The target was a uridine kinase from Flaviflexus, possibly a single domain of the enzyme. Its binding site combined helices, strands and loops, with aromatic side chains lying among charged ones. The binder was a nanobody, numbered here sequentially along its chain, as is the target. All structures and binding outcomes were predicted by computation rather than measured.

Target sequence: MKRTLANRIADLAPRPAIVTIDGLSGAGKTFLGEALVRELAAGGLHSLLLEVELWAHGWSDLTGAVDRVRRVVADLQEGSATTRTWNWWTESEEPPIVLHPRPVIIVVGCGAGQIPSHLSIWIDADEELRASRVSARDPYDWSEHWDEWARQEQRLLTQWDARAQADVRLTASPSGDLTASCEKSLGE

Starting nanobody: DVQLVESGGGSVQAGGSLRLSCAASGRTEGITRMAWFRQAPGKEREFVVAIDFRYDSPSYADSVKGRFTISVDNAKDTVYLQMNSLKPEDTAVYYCAAHLYGDHFFGPSIYWGLGTQVTVSS

Predicted complex (target, then binder):
């Protein structure tokens, strides 16, 4: 399945090819994105992965993150992009970085599907599976912000039904395996 | 199924230096970020530094900026923490952490090492 998606991405004509991976928190978007980066690189096609959440200025700023990443993608289509990511450990902006375009740009994150793309992917996962992936121990307590973030996720889906509009819909299993639940035929 | 092993801890006088290492093994190809945290006796574990491998973008806690430097080997399976100008308040157990697979903020994929003791005497 990952090889099949990588082959489909490699066949996209425009460069940079813009691929989005959307889904609710805990669905496995970053895992799929990183796997595709590795598969494409093994075939000689380099990519840049952008995580939407790294542009959110805190827990109430998911919409702002989507807008900032949309601009980063637009800039990368014209050359390079200068941008600042958010340090969630220190709750502050990082120094500016310069991102350079690669033949493929993969955008992962809640709301990524709102960004114009050549291929859009949505990952479905059961609520209990997503919750278990989020409830793992770490030194930062995310639980008090979960409801606020989830409301923003739903607001984004109300603005644009990224799940319904996706070119490819995948379903995640507890083991992390992905199976296609809906996929467009080859062609236009 | 990622294991993290810290080394390089020890005792040093104030103003001295130490270099910590964190070696990752197992399914390391999925690691996207690595970090150091520390915990002093009677305190909560606190952030020290992190690095995102995709953007080569290290972030330091204010208390260590200019004194600590994170670096990564080319295989991205070992991170180092060069600690200079050490102070007694840097005394803590230092933990390596790695973020693997899944969504960044909510990932059940954060792995921790067992820690290495750093002691800075005045």
């Amino acid at each position: 399945m990952k090889r099949t998606l990588a082959n489909r991405i490699a066949d996209l004509a425009p460069r940079p090819a813009i691929v989005t991976i959307d889904g609710l928190s805990g669905a496995g978007k970053t895992f799929l994105g990183e796997a595709l980066v590795r598969e494409l690189a093994a075939g000689g096609l380099h990519s840049l992965l952008l995580e939407v959440e790294l542009w959110a200025h805190g827990w109430s700023d998911l919409t702002g993150a989507v807008d900032r990443v949309r601009r980063v993608v637009a800039d990368l289509q014209e050359g390079s992009a200068t941008t600042r990511t958010w340090n969630w450990w220190t709750e502050s902006e990082e120094p500016p970085i310069v991102l350079h375009p690669r033949p493929v740009i993969i955008v992962v994150g809640c709301g990524a599907g709102q960004i114009p793309s050549h291929l859009s992917i949505w990952i479905d996962a059961d609520e209990e599976l997503r919750a278990s992936r989020v409830s793992a121990r770490d030194p930062y307590d995310w639980s008090e912000h979960w409801d606020e973030w989830a409301r923003q996720e739903q607001r984004l889906l109300t603005q644009w039904d990224a799940r319904a509009q996706a070119d490819v819909r995948l379903t995640a299993s507890p083991s992390g395996d992905l199976t296609a639940s809906c996929e467009k035929s080859l062609g236009e | 199924d990622v294991q993290l092993v810290e080394s390089g801890g020890g005792s040093v006088q104030a103003g001295g230096s130490l270099r910590l290492s964190c070696a990752a093994s197992g399914r390391t190809e999925g690691i996207t970020r690595m970090a150091w945290f520390r915990q002093a006796p009677g305190k909560e574990r606190e952030f020290v530094v992190a690095i995102d491998f995709r953007y080569d973008s290290p972030s330091y806690a204010d208390s260590v900026k200019g004194r600590f430097t994170i670096s990564v080997d080319n295989a991205k399976d070992t991170v180092y923490l060069q600690m200079n100008s050490l102070k007694p308040e840097d005394t803590a157990v230092y933990y390596c952490a790695a973020h693997l697979y899944g969504d960044h903020f909510f990932g059940p994929s954060i792995y921790w090492g067992l820690g290495t003791q750093v002691t800075v005497s005045s």

Each variant was built on, and compared with, the best design so far, termed the parent. Mutated residues belong to the binder and their contact partners to the target.

For the binder carrying R33L and F105M, predicted association was disfavored relative to the parent. Arg33 in CDR1 had only grazed Leu54, while Phe105 in CDR3 had rested against Glu53 and Trp149. The variant could not be placed reliably, so harm from losing the aromatic ring remained a conjecture.

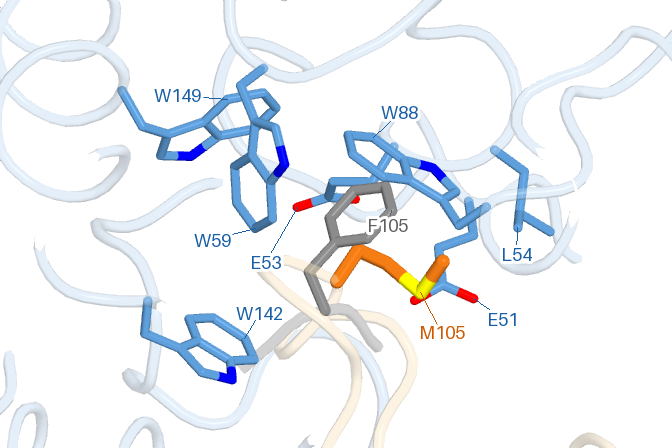
F105M near target Glu53 and Trp149, with the old side chain gray, the new one orange and target residues blue. Here and below, any dashes link polar atoms that lie close in one sampled model; the text counts only contacts that most of the models share.

Under Y55R and F105L, predicted affinity fell sharply. Tyr55 in CDR2 had hydrogen-bonded to the Leu49 backbone and lain against Ile97 and Leu99. No dependable complex emerged, but arginine plausibly suited this nonpolar patch poorly, and position 105 had again lost its ring.

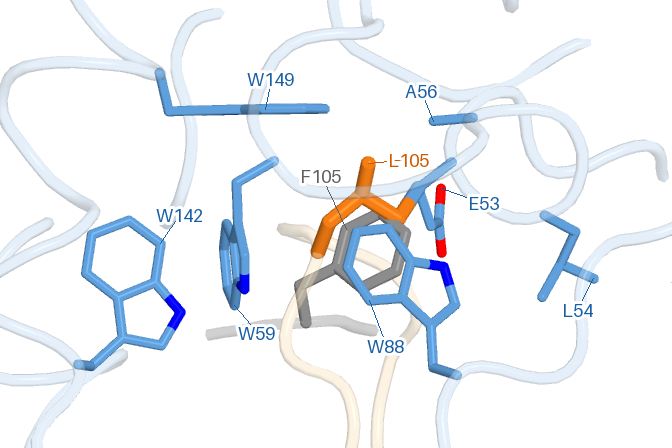
F105L near target Glu53, Trp59 and Trp149.

Y55F with F106W appeared to have no effect on predicted binding. Phe55 lost the backbone hydrogen bond but kept Ile97 and Leu99 and added Leu54. In CDR3, Trp106 retained Val134 and Trp146 while giving up Trp59 and Trp142, so the larger ring brought no evident benefit.

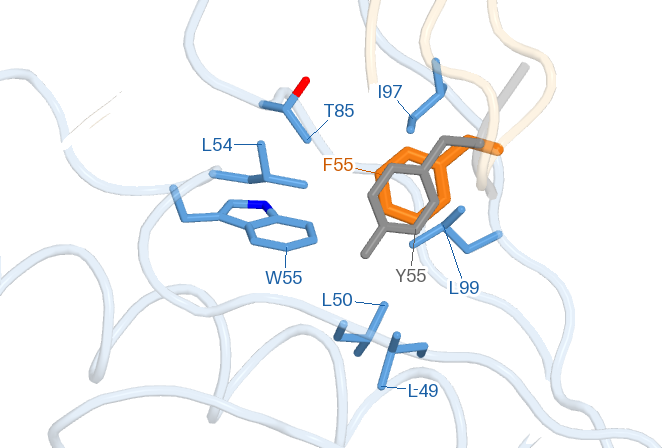
Y55F near target Leu49, Ile97 and Leu99.

Modeling suggested that E29F and Y101K loosened binding. Glu29 in CDR1 had lain at the edge of Arg38, and Tyr101 in CDR3 against Phe31. The variant's placement was uncertain, although removing an acid and adding a base near an arginine could have been unfavorable.

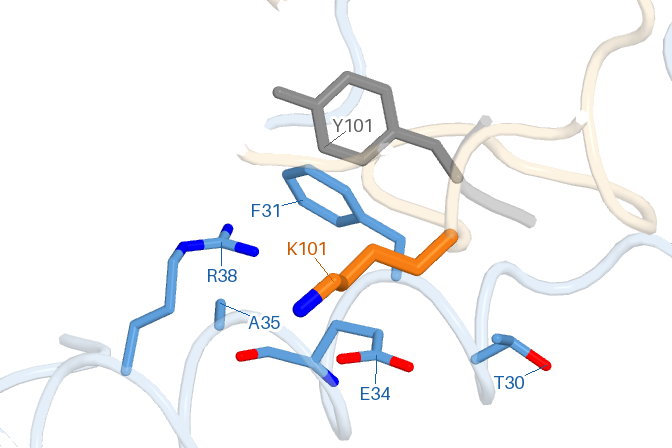
Y101K near target Phe31 and Arg38, with the variant superposed on the parent's pose.

With P108A and I110T, predicted association was favored over the parent. Both CDR3 residues were peripheral: Ala108 newly brushed Arg137 and Asp138, and Thr110 brushed these and Trp89, where isoleucine had grazed only Asp138. The binder's Ala50 also met the target's Trp89. Such light contacts hardly explained the gain, though removing proline may have relaxed the loop. This variant became the parent.

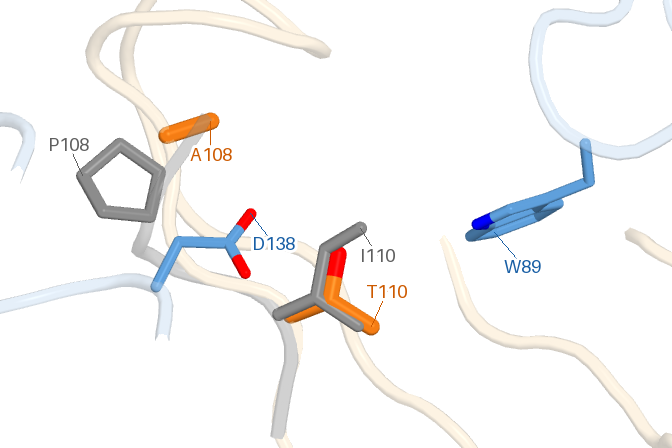
P108A and I110T near target Trp89 and Asp138, with the parent superposed on the variant's pose.

Under S59Y and H104L, computed affinity held steady. In CDR2, Tyr59 exchanged serine's hydrogen bond to Glu94 for packing against Asn87, Glu94 and Pro95, while in CDR3 Leu104 met Arg133 instead of histidine's partner, Trp88. The exchanges may have balanced, and neither mutation was kept.

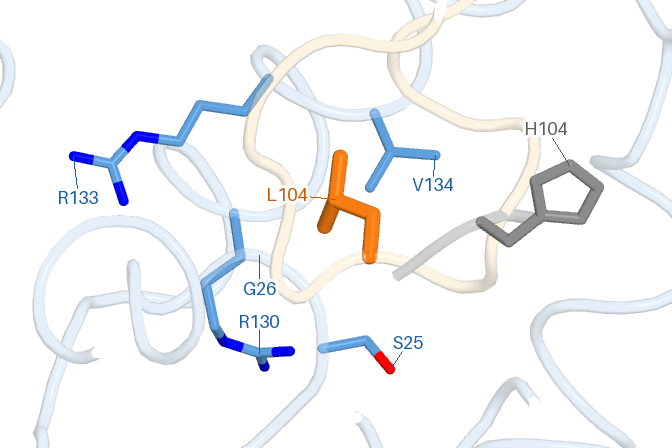
H104L near target Arg133 and Val134, with the parent superposed on the variant's pose.

Y55F with F105Y appeared to leave predicted binding unchanged. Phe55 again traded its hydrogen bond for wider packing. As the binder shifted, Tyr105 lost stable contact with Glu53, Trp59 and Trp142, but the binder's Asp103 gained a hydrogen bond to the target's Gly28 backbone and drew away from the like-charged Glu53, possibly compensating.

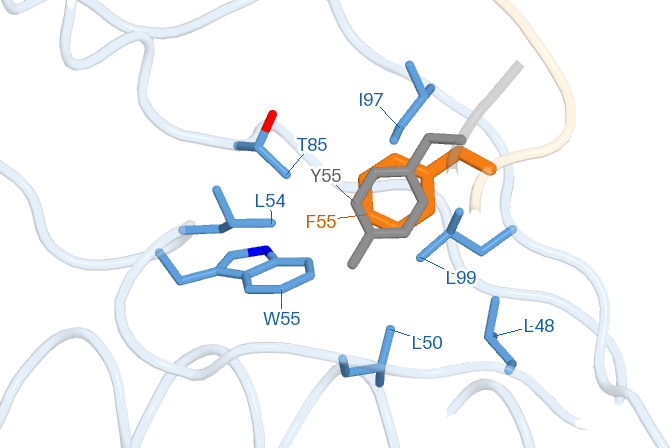
Y55F near target Leu54, Trp55, Ile97 and Leu99.

The modeled complex suggested that P58T and F106I tightened binding greatly. Thr58 in CDR2 came lightly against Glu94 and Pro95, where proline had made no lasting contact. Phe106 had by then only skimmed Trp59, whereas Ile106 nestled among Trp59, Trp88 and Trp149, suggesting that a compact, branched side chain fitted these rings better. The binder's Thr110 also gained a hydrogen bond to the target's Trp89. Both mutations were carried forward, their separate contributions unresolved.

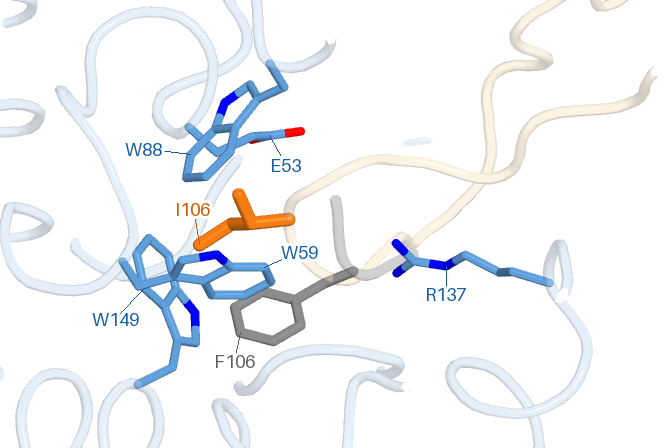
F106I near target Trp59, Trp88 and Trp149, with the parent superposed on the variant's pose.

For the binder carrying S57R and D103S, predicted association was disfavored. Arg57 in CDR2 turned glancing contacts with Glu94 and Ile97 into packing and hydrogen-bonded to Thr85. Asp103, however, had formed a salt bridge with Lys29 and hydrogen bonds to the backbone from Ala27 to Lys29, whereas serine merely touched Gly26. This kind of loop binds phosphate in kinases, and probably preferred the anion.

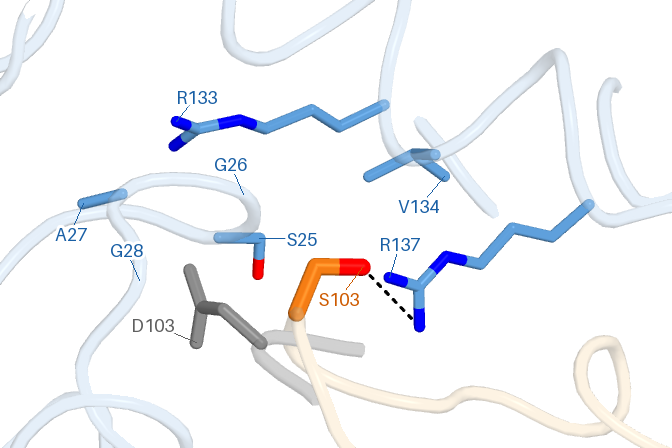
D103S near target Gly26, Ala27 and Gly28.

Under S57L and F105D, predicted affinity went down. Leu57 leaned on Glu94, while Asp105 replaced phenylalanine's packing against Trp59, Val134, Trp142, His145 and Trp149 with a hydrogen bond to Ser25. A carboxylate was probably a poor match for that largely aromatic surface.

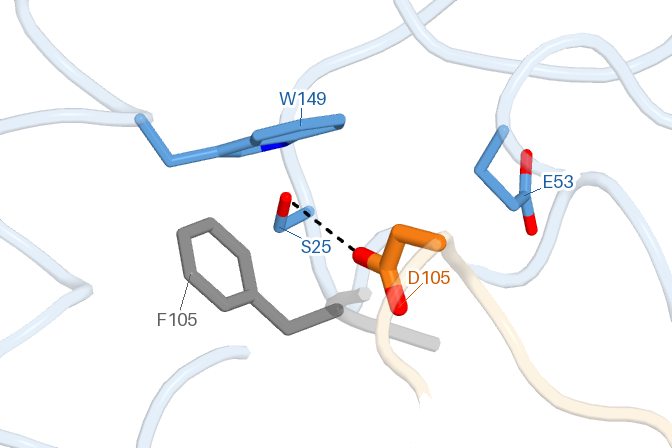
F105D near target Ser25, Glu53 and Trp149, with the parent superposed on the variant's pose.

H104S with F105P appeared to make no difference to predicted binding. Position 104 exchanged Arg137 for Trp142, and Pro105 kept Trp59, Trp142 and Trp149 while adding Trp88. Proline's nonpolar ring apparently served in place of an aromatic one here, but the parent was retained.

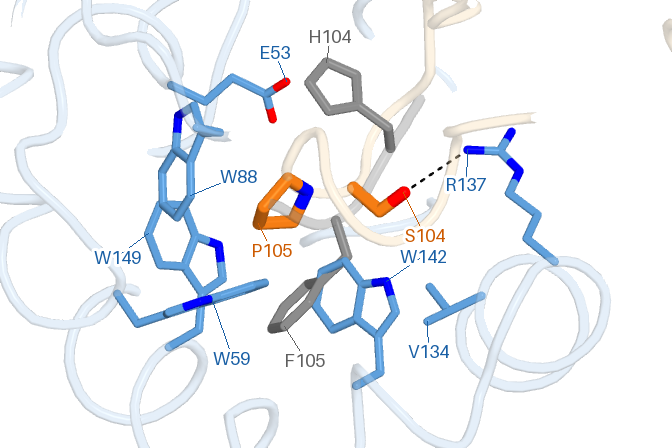
F105P and H104S near target Trp59, Trp88, Arg137 and Trp142.

The modeled complex suggested that S109W and T110N tightened binding. In CDR3, Ser109 had touched Arg137; Trp109 instead lay against Trp89, while Asn110 gave up threonine's hydrogen bond and packing there. The binder moved, and its Phe105 gained contact with the target's Trp88 and a backbone hydrogen bond to Asp138. Pairing two broad indole rings may have outweighed the losses, and this variant became the parent.

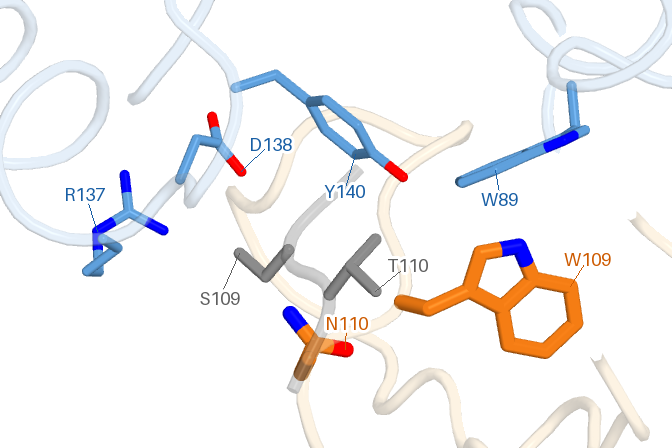
T110N and S109W near target Trp89, Arg137 and Asp138.

With G102S and F105P, predicted association was strongly disfavored. In a shifted complex, Ser102 in CDR3 made a backbone hydrogen bond to Thr30, which glycine had only grazed. Pro105 still met tryptophans but lost Trp88, Tyr140 and the bond to Asp138. Since proline had been tolerated earlier, either this parent's arrangement or the loss of glycine's flexibility may have been responsible.

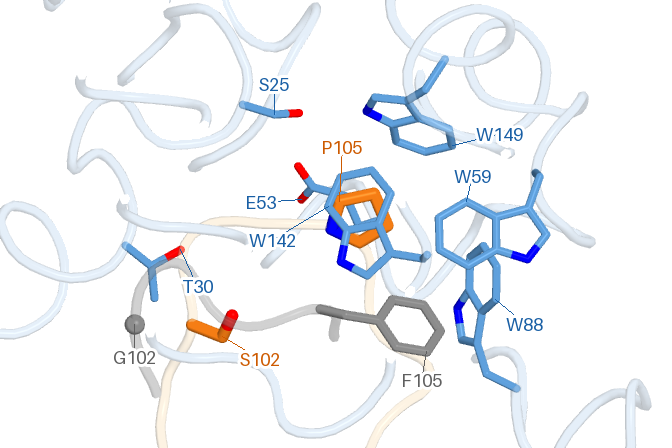
F105P and G102S near target Thr30, Trp59, Trp88 and Trp142.

Under T32V and Y55F, computed affinity dropped steeply. Val32 in CDR1 lost threonine's faint contact with Glu34. Tyr55 had by now bonded to the backbones of both Leu49 and Glu51; phenylalanine could do neither and also lost Leu48, Leu50 and Trp55. The binder's Arg54 lost its salt bridge to the target's Glu34. The previously dispensable hydroxyl may have become important in this pose, though T32V could have contributed.

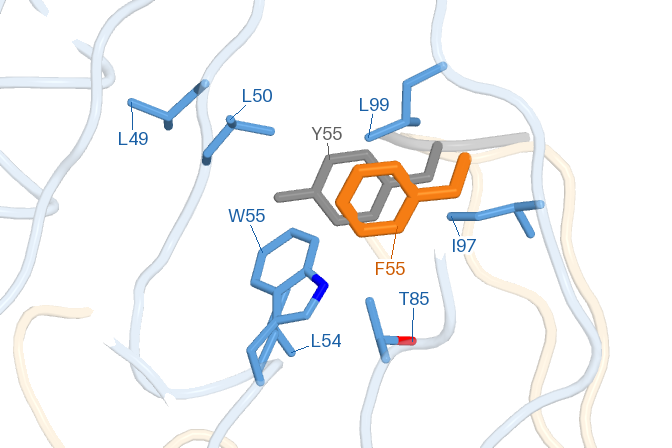
Y55F near target Leu49, Leu50, Trp55 and Ile97.

R33N with Y101K appeared to impair predicted binding severely. Arg33 had held no persistent contact, whereas Tyr101 had lain against Thr30, Phe31 and Glu34 and hydrogen-bonded to Arg38. Loss of the tyrosine seemed the likelier cause, but no reliable complex was available to confirm it.

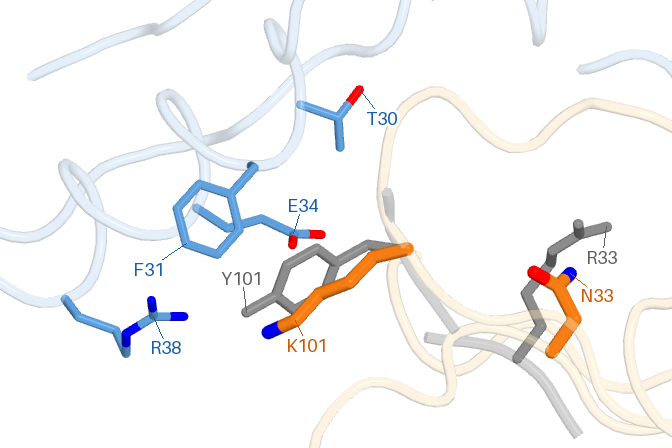
Y101K and R33N near target Thr30, Phe31, Glu34 and Arg38.

The modeled complex suggested that Y101K and G102S loosened binding greatly. Lys101 retained only Phe31 and placed a positive charge near Arg38, tyrosine's former hydrogen-bond partner, while Ser102 just brushed Thr30. Charge repulsion and lost packing fitted the decline of every Y101K variant, although that mutation was never tested alone.

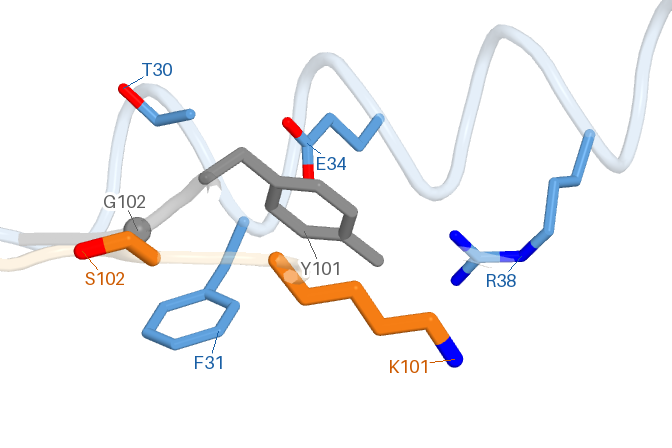
Y101K and G102S near target Thr30, Phe31 and Arg38.

The best design overall thus carried P58T, F106I, P108A, S109W and I110N, the last by way of threonine. Its interface was modeled with confidence, and its predicted binding was far stronger than that of the starting nanobody.

Final nanobody: DVQLVESGGGSVQAGGSLRLSCAASGRTEGITRMAWFRQAPGKEREFVVAIDFRYDSTSYADSVKGRFTISVDNAKDTVYLQMNSLKPEDTAVYYCAAHLYGDHFIGAWNYWGLGTQVTVSS

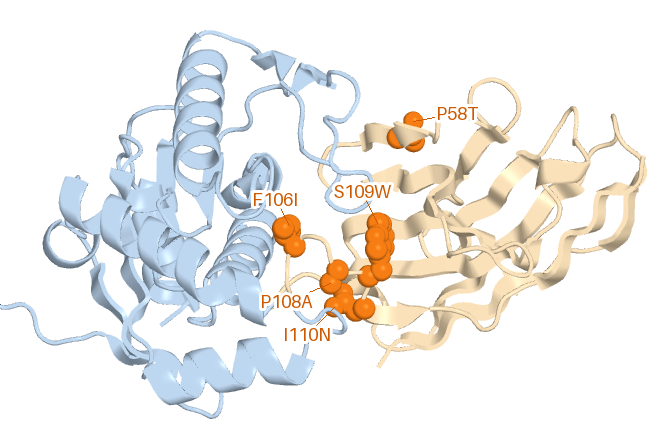
The final complex, with the target pale blue, the binder pale orange and side chains differing from the start as orange spheres.

The predictions favored a binder that covered the target's exposed tryptophans with nonpolar side chains: framework Phe37 and Phe47 together with Trp109 against target Trp89, Phe105 against target Trp59, Trp88 and Tyr140, and a compact Ile106 against target Leu54 and Trp88. They also favored tyrosine, which can both pack and hydrogen-bond, at position 55 along the target's Leu49 strand and at position 101 beside its Phe31 and Arg38. Polar support came from the binder's Arg54, paired with target Glu34 and Glu51, its Ser59 at target Glu94, and its Asp103 at the target's Gly28 backbone.

Because mutations came in pairs, the cautions remained inferences. The predictions argued against positive charge at binder positions 55 and 101, an acid or a flexible aliphatic chain at 105, larger residues at 57, and the loss of Gly102 or Asp103. In the final pose they also favored keeping the Tyr55 hydroxyl and the Phe105 ring, although both had seemed replaceable in earlier parents.